# Nanobody design against a Cytophagales DUF1330 domain-containing protein

Target sequence: MKLIQIFLPLYNSKGVIFKEALFEKIKAKITEDFGGLTAYQRSPAIGLWKEDDKKTVKDDIIIYEVMAEKFEKIYWKKYKTELENVFSQDVIIIRVMNIQLV

Starting nanobody, numbered sequentially along the chain: QVQLQESGGGLVQAGGSLRLSCVASGRLSSDTYSVWFRQAPGKERKFVAAIYSRVTRYAESVKGRFTISRDNAKNTVHLQMNSLKPEDTAVYYCHSYDFDVDERYWGKGTQVTVSS

Computed backbone of the complex, before any changes:
Amino acid sequence: MKLIQIFLPLYNSKGVIFKEALFEKIKAKITEDFGGLTAYQRSPAIGLWKEDDKKTVKDDIIIYEVMAEKFEKIYWKKYKTELENVFSQDVIIIRVMNIQLV
Amino acid sequence: QVQLQESGGGLVQAGGSLRLSCVASGRLSSDTYSVWFRQAPGKERKFVAAIYSRVTRYAESVKGRFTISRDNAKNTVHLQMNSLKPEDTAVYYCHSYDFDVDERYWGKGTQVTVSS
Repeated sequence: MKLIQIFLPLYNSKGVIFKEALFEKIKAKITEDFGGLTAYQRSPAIGLWKEDDKKTVKDDIIIYEVMAEKFEKIYWKKYKTELENVFSQDVIIIRVMNIQLV
Repeated sequence: QVQLQESGGGLVQAGGSLRLSCVASGRLSSDTYSVWFRQAPGKERKFVAAIYSRVTRYAESVKGRFTISRDNAKNTVHLQMNSLKPEDTAVYYCHSYDFDVDERYWGKGTQVTVSS
């Protein structure tokens, strides 16, 4: 079993938030292609920033997680390129790990 | 317990350079996502640069002028800032997320002031 993590920027290079519809489209595609996915909204770079007026500190990325039986290289290479174009990024990180369901 | 300490800030004239360092007090794994943010007075905190593995990402306002890098042997993340502008004046913060231990680490910031 594979856990596949997709690192998506929340803001474009000018600091403008990407439209919510873009993220919903990505979630919908992943749900269709992998059948019942879990998307986690977490930032590995921003959590609790312990300045009292800073509870509004925004994440720089969101990580979407996909569980799959196999890592299909051709599919993910193509989708990685599509995401790079959509987000205007040189590289979109896709991290893959082996996992066990308990 | 790991803590981050920023250093290398200061006063510099426009066109000059500074090198910021963010040093971890303990071991960070090689599987760590690190980010520099900055905050000007009265403004919201803004993304500057990030590094994970060998992949880097930059805000457009700093692309080509700033370089983020990591020295895993020294538990240090650097931000090389060249061709500095008055608009780069801010407190610079580092943040790291270590995937191996699922822990987040924060710095307290270092002031950078660019005079014209």

All structures and changes in binding described here are computational predictions, and none has been checked by experiment.

## Round 1: R104Q

R104Q, in CDR3, is predicted to weaken binding. The binder's Arg104 hydrogen bonds to the backbone of target Ser43, while the glutamine variant cannot be placed confidently on the target. Glutamine is shorter and uncharged, so reach or positive charge may matter here. The starting design remains the parent sequence.

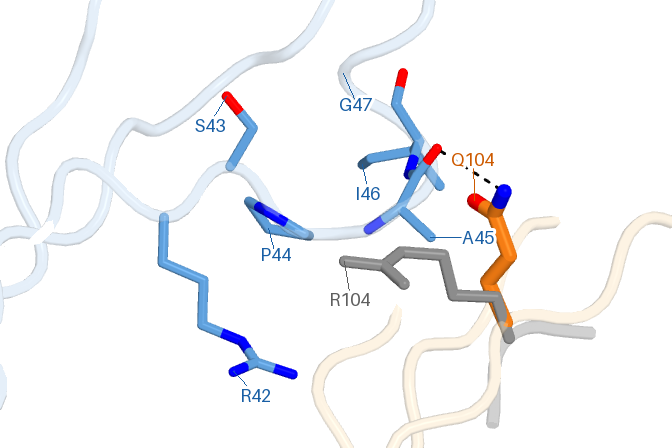
R104Q near target Arg42, Ser43 and Pro44, with the old side chain gray, the new one orange and target residues blue. Here and below, any dashes link polar atoms that lie close in one sampled model; the text goes by what most predictions agree on, which may be fewer bonds.

## Round 2: D31L, Y97H, F99G

With D31L, Y97H and F99G together, predicted binding is greatly reduced. In the parent sequence, CDR1 Asp31 forms a salt bridge with target Arg95. In CDR3, Tyr97 hydrogen bonds to target Arg42 and rests on Pro44, while Phe99 covers target Phe7, Ile63 and Arg95. The variant has no reliable binding geometry. It gives up a charge and considerable ring surface, but these losses cannot be weighed separately. All three substitutions are dropped.

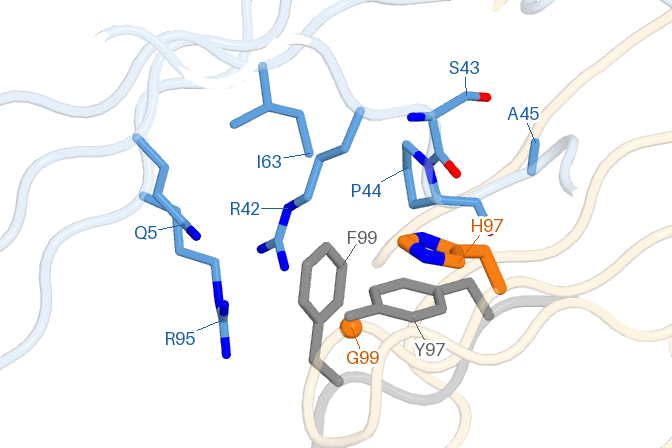
F99G and Y97H, overlaid on the parent's pose, near target Arg42, Pro44, Ile63 and Arg95.

## Round 3: Y52H

Y52H, in CDR2, gives weaker predicted binding. The binder's Tyr52 lies against target Phe7, Ile93 and Arg95 and hydrogen bonds to that arginine. Histidine leaves the binding mode uncertain, perhaps because its smaller, more polar ring is a poorer match for this largely hydrophobic patch. Tyrosine stays.

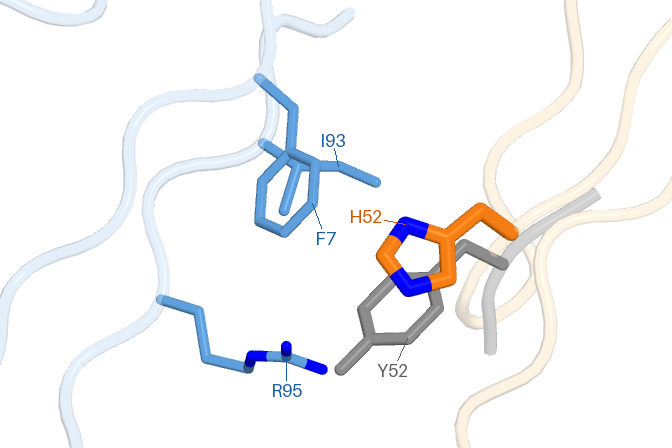
Y52H beside target Phe7, Ile93 and Arg95.

## Round 4: F99D

F99D is predicted to be highly damaging. It replaces the binder ring that contacts target Phe7, Ile63 and Arg95 with a short carboxylate, and no dependable complex emerges. Although target arginines are close, the likely cost of burying a charge against nonpolar side chains seems to dominate. The parent sequence is unchanged.

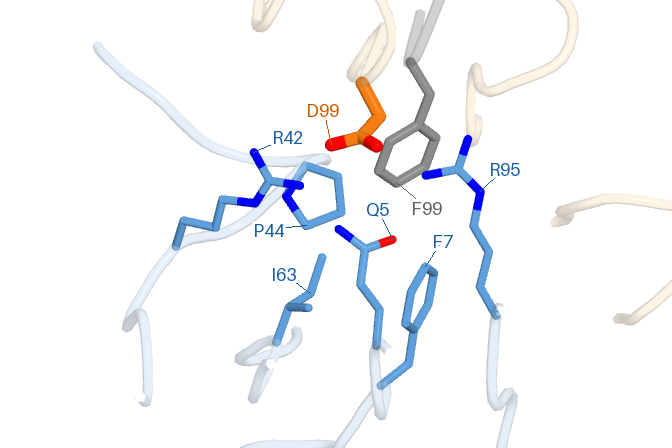
F99D, overlaid on the parent's pose, near target Phe7, Arg42, Ile63 and Arg95.

## Round 5: Y33L, S96E

Combining Y33L and S96E sharply reduces predicted binding. The binder's Tyr33, in CDR1, touches target Phe7, Pro44, Asp60 and Ile61 and hydrogen bonds to Asp60, whereas CDR3 Ser96 has no consistent target contact. The variant's placement is unresolved. Leucine cannot supply the hydrogen bond, a plausible cause, though the added glutamate may also contribute. Neither is kept.

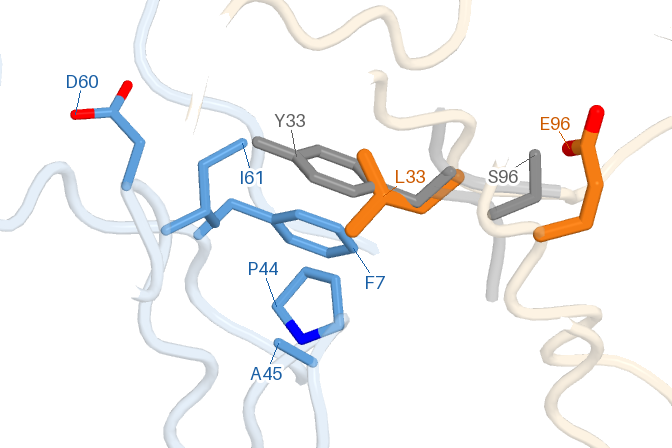
Y33L and S96E with target Phe7, Pro44, Asp60 and Ile61.

## Round 6: Y52F, F99L

Y52F with F99L improves predicted binding. The binder's Phe52 keeps the packing against target Phe7, Ile93 and Arg95 but loses the hydrogen bond. Leu99 retains target Phe7 and Ile63, gives up Arg95 and gains a backbone hydrogen bond to Arg42. Elsewhere, binder Tyr33 loses contact with target Phe7.

Both new side chains are nonpolar, which probably suits the target's hydrophobic strand surface, but their individual shares are not resolved here. The double variant becomes the parent sequence.

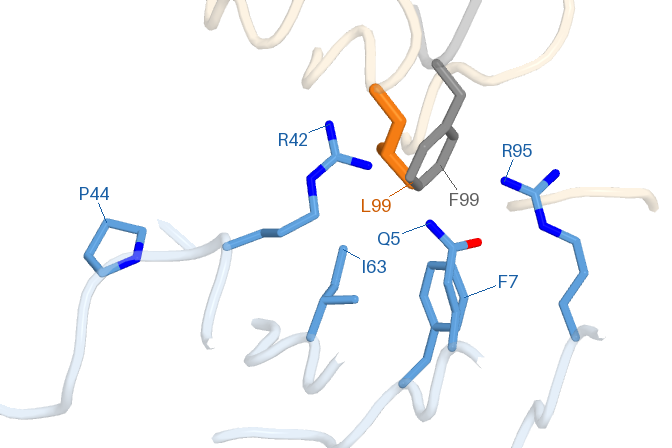
F99L near target Phe7, Arg42, Ile63 and Arg95.

## Round 7: A50G, F52G, D102S

For A50G, F52G and D102S, predicted binding is much weaker. In the parent sequence, CDR2 Ala50 only grazes target Asp60, Phe52 covers the target patch around Ile93, and CDR3 Asp102 forms a salt bridge with target Arg42. The model finds no convincing arrangement for the variant. Loss of the ring, loss of the charge and a more flexible CDR2 are all possible causes. The set is discarded.

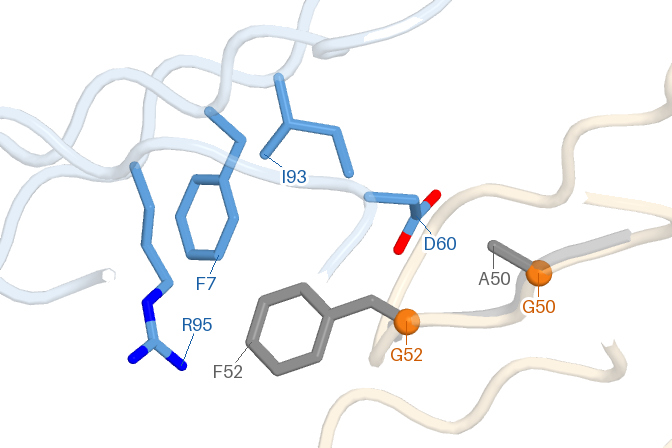
F52G and A50G, overlaid on the parent's pose, with target Phe7, Asp60, Ile93 and Arg95.

## Round 8: R57Q, R104H

R57Q and R104H together are predicted to weaken binding severely. The binder's Arg57, in CDR2, touches target Pro9 and binds Asp60 through a salt bridge and a hydrogen bond to its backbone. Binder Arg104 now pairs with target Asp59, contacts Pro44 and hydrogen bonds to the Arg42 backbone.

The variant cannot be positioned reliably. Glutamine is neutral and histidine mostly so, which suggests that the target's acidic loop loses two charge partners at once. Both arginines stay.

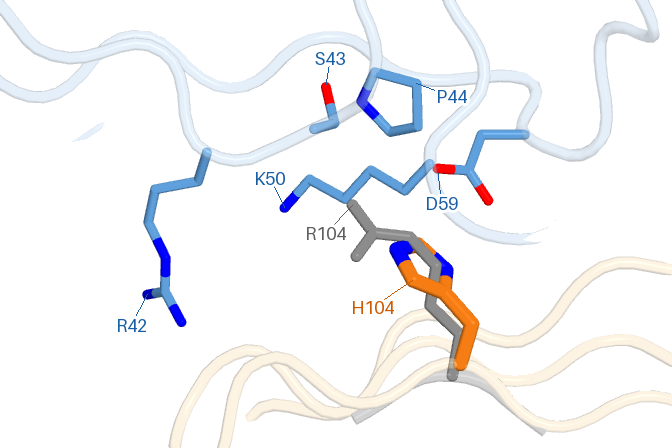
R104H, overlaid on the parent's pose, near target Arg42, Pro44 and Asp59.

## Round 9: V55F, Y97W, R104K

The combination of V55F, Y97W and R104K is predicted to be advantageous. In CDR2, Phe55 sits on target Val91 and Ile93, as valine did. Binder Tyr97 touched only target Ile63 in the parent sequence, while Trp97 spans Arg42, Ile61 and Ile63. Lys104 preserves the salt bridge to target Asp59 without arginine's other contacts. Binder Tyr33 also regains target Phe7, and framework Glu60 picks up contact with target Lys14.

Broader aromatic coverage with the positive charge retained may explain the gain, although no substitution is isolated. All three enter the parent sequence.

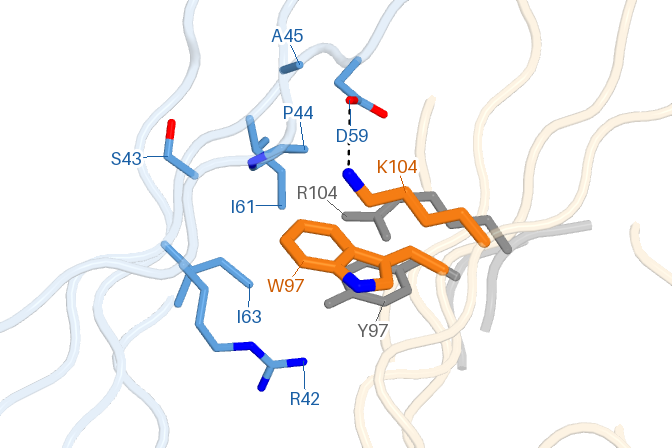
R104K and Y97W near target Arg42, Asp59, Ile61 and Ile63.

## Round 10: Y33W

Y33W greatly reduces predicted binding. The binder's Tyr33 fits against target Phe7, Asp60 and Ile61 and hydrogen bonds to Asp60, but tryptophan yields no trustworthy structure of the complex. The indole is bulkier and holds its donor in a different place, so the site probably depends on tyrosine's shape and hydroxyl. The substitution is not kept.

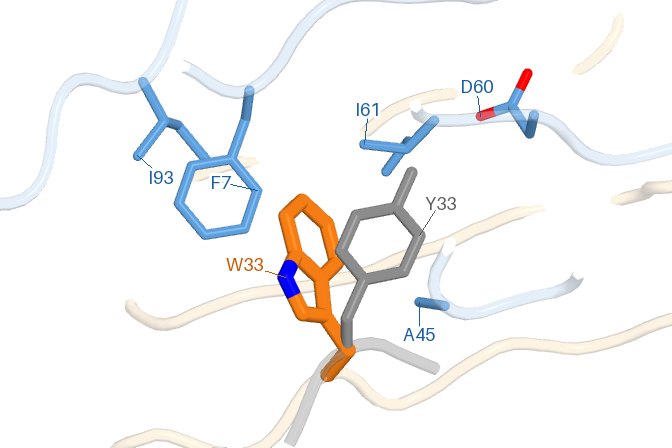
Y33W with target Phe7, Asp60 and Ile61.

## Round 11: A50I, W97Y

A50I paired with W97Y is predicted to be strongly damaging. The binder's Ala50 lies at the edge of target Asp60, and Trp97 covers target Arg42, Ile61 and Ile63. The variant's orientation on the target is unclear. Tyrosine at 97 was compatible with earlier parents, so crowding by the branched isoleucine is a reasonable suspect, but lost tryptophan packing may count too. The parent sequence stands.

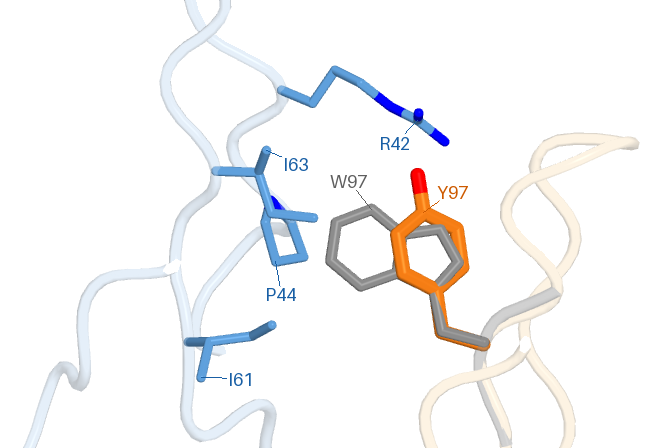
W97Y, overlaid on the parent's pose, beside target Arg42, Ile61 and Ile63.

## Round 12: F52Y

Predicted binding is weaker with the reversion F52Y. The binder's Tyr52 still contacts target Phe7 and Ile93 and restores the hydrogen bond to Arg95, but it no longer packs against that arginine. The hydrogen bond apparently does not repay the lost packing or the cost of desolvating a hydroxyl. This single change supports phenylalanine in the present background, and it is retained.

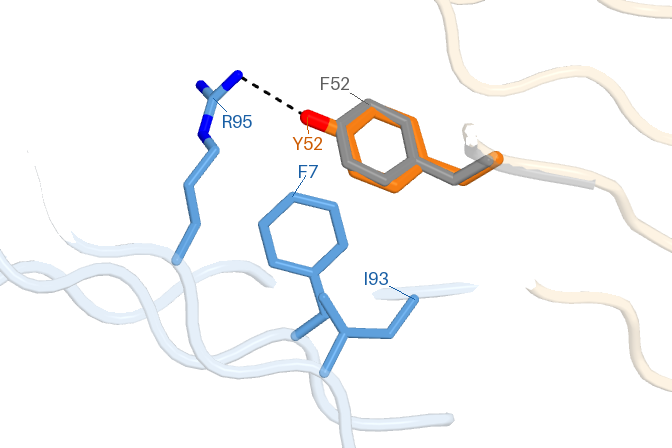
F52Y beside target Phe7, Ile93 and Arg95.

## Round 13: Y33G, F52D, H95K

Y33G, F52D and H95K together lower predicted binding substantially. The binder's Tyr33 and Phe52 both contact target Phe7, and its CDR3 His95 hydrogen bonds to target Asp59. No well-defined complex is obtained for the variant. Removing two rings and placing a carboxylate by the hydrophobic patch could explain the result, leaving the lysine's effect unknown. None is carried forward.

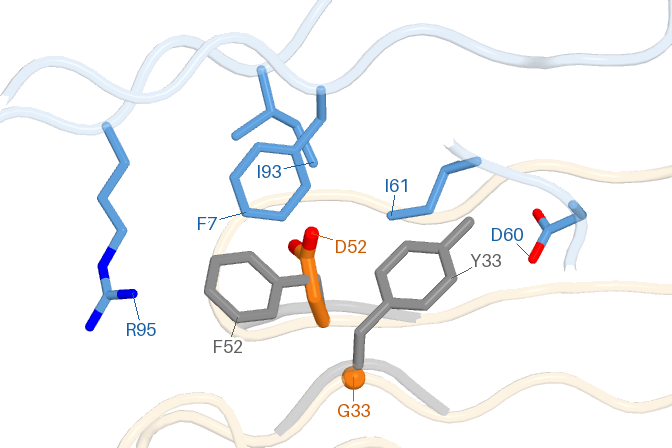
F52D and Y33G, overlaid on the parent's pose, with target Phe7, Asp60, Ile61, Ile93 and Arg95.

## Round 14: F52E, W97F, L99G

With F52E, W97F and L99G, predicted binding is far weaker. The binder's Phe52, Trp97 and Leu99 jointly cover target Phe7, Ile61, Ile63 and Ile93, and the variant lacks a credible docked position. One side chain becomes charged, one shrinks and one disappears, so the combined loss of nonpolar surface is a likely explanation. The parent sequence is retained.

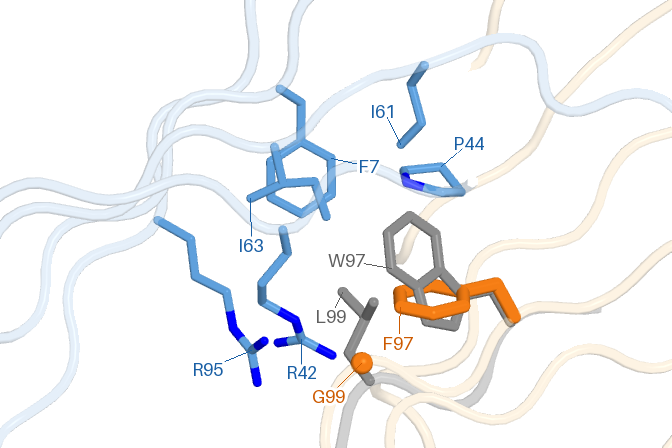
W97F and L99G, overlaid on the parent's pose, near target Phe7, Arg42, Ile61 and Ile63.

## Round 15: A50V, F52Y, D102V

A50V, F52Y and D102V are predicted to weaken binding greatly, and the modelled placement is unreliable. Binder Tyr52 alone carried a smaller penalty in round 12, so the other substitutions probably add to it. Val102 cannot form the salt bridge with target Arg42, and Val50 may crowd the space near target Asp60. All three are set aside.

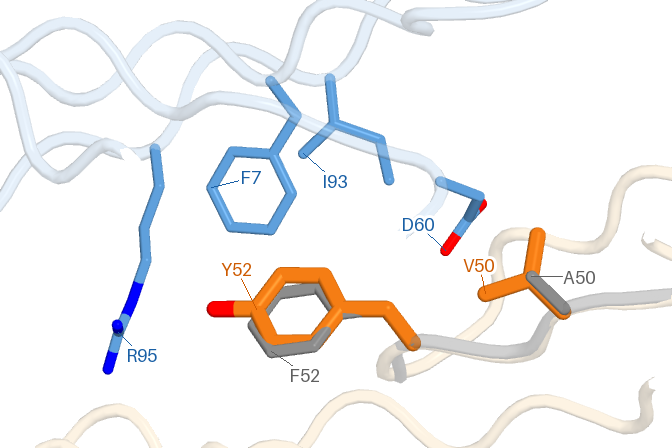
F52Y and A50V, overlaid on the parent's pose, with target Phe7, Asp60, Ile93 and Arg95.

## Round 16: A50P

A50P is predicted to strengthen binding. Like alanine, the binder's Pro50 only brushes target Asp60, so its own contacts do not explain the gain. Elsewhere, framework Phe47 gains packing against target Tyr11, and binder Arg57 gains a hydrogen bond to the Tyr11 backbone. Proline may restrain the start of CDR2 and reposition these nearby residues. It is carried forward.

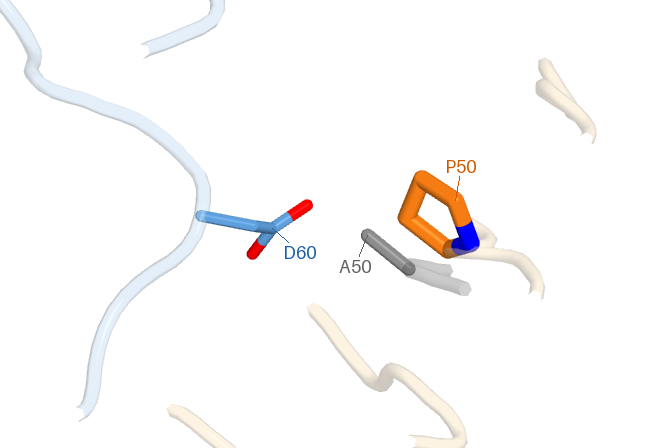
A50P beside target Asp60.

## The resulting design

The best design overall comes from round 16 and carries A50P, Y52F, V55F, Y97W, F99L and R104K. Its predicted binding is much stronger than that of the starting nanobody, with moderate confidence in the modelled interface.

Final sequence: QVQLQESGGGLVQAGGSLRLSCVASGRLSSDTYSVWFRQAPGKERKFVAPIFSRFTRYAESVKGRFTISRDNAKNTVHLQMNSLKPEDTAVYYCHSWDLDVDEKYWGKGTQVTVSS

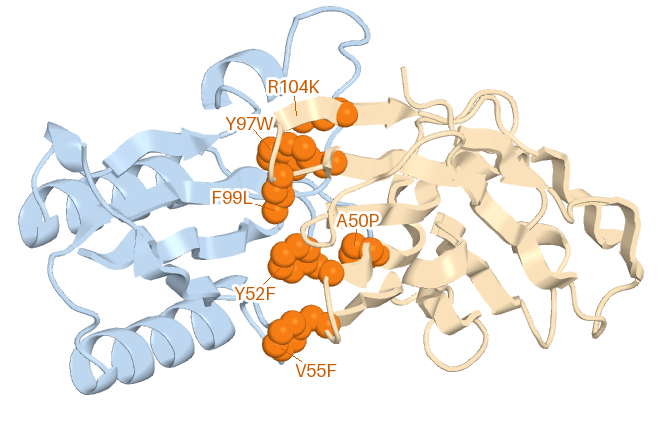
The whole final complex, with the target pale blue, the binder pale orange and side chains that differ from the start as orange spheres.

## What this target wants from a binder

The predictions favor nonpolar coverage of target Phe7, Ile61, Ile63, Val91 and Ile93. The binder supplies this with Phe52, Phe55, Trp97 and Leu99, although the last three were adopted only in combinations. Tyrosine is favored at binder position 33, where it both packs and hydrogen bonds to target Asp60. Proline is preferred to alanine at 50, probably for an indirect structural reason.

Around this core, the models favor complementary charges: binder Asp31 against target Arg95, Asp102 against Arg42, and a positive side chain at 104 against Asp59. Binder Arg57, Phe47 and Glu60 engage the target loop from Tyr11 to Lys14.

Single substitutions argue against tryptophan at binder position 33, histidine or tyrosine at 52, aspartate at 99 and glutamine at 104. Less directly, the combinations warn against glycine or acidic residues in the hydrophobic core, valine or isoleucine at 50, and removal of the charges that pair with the target.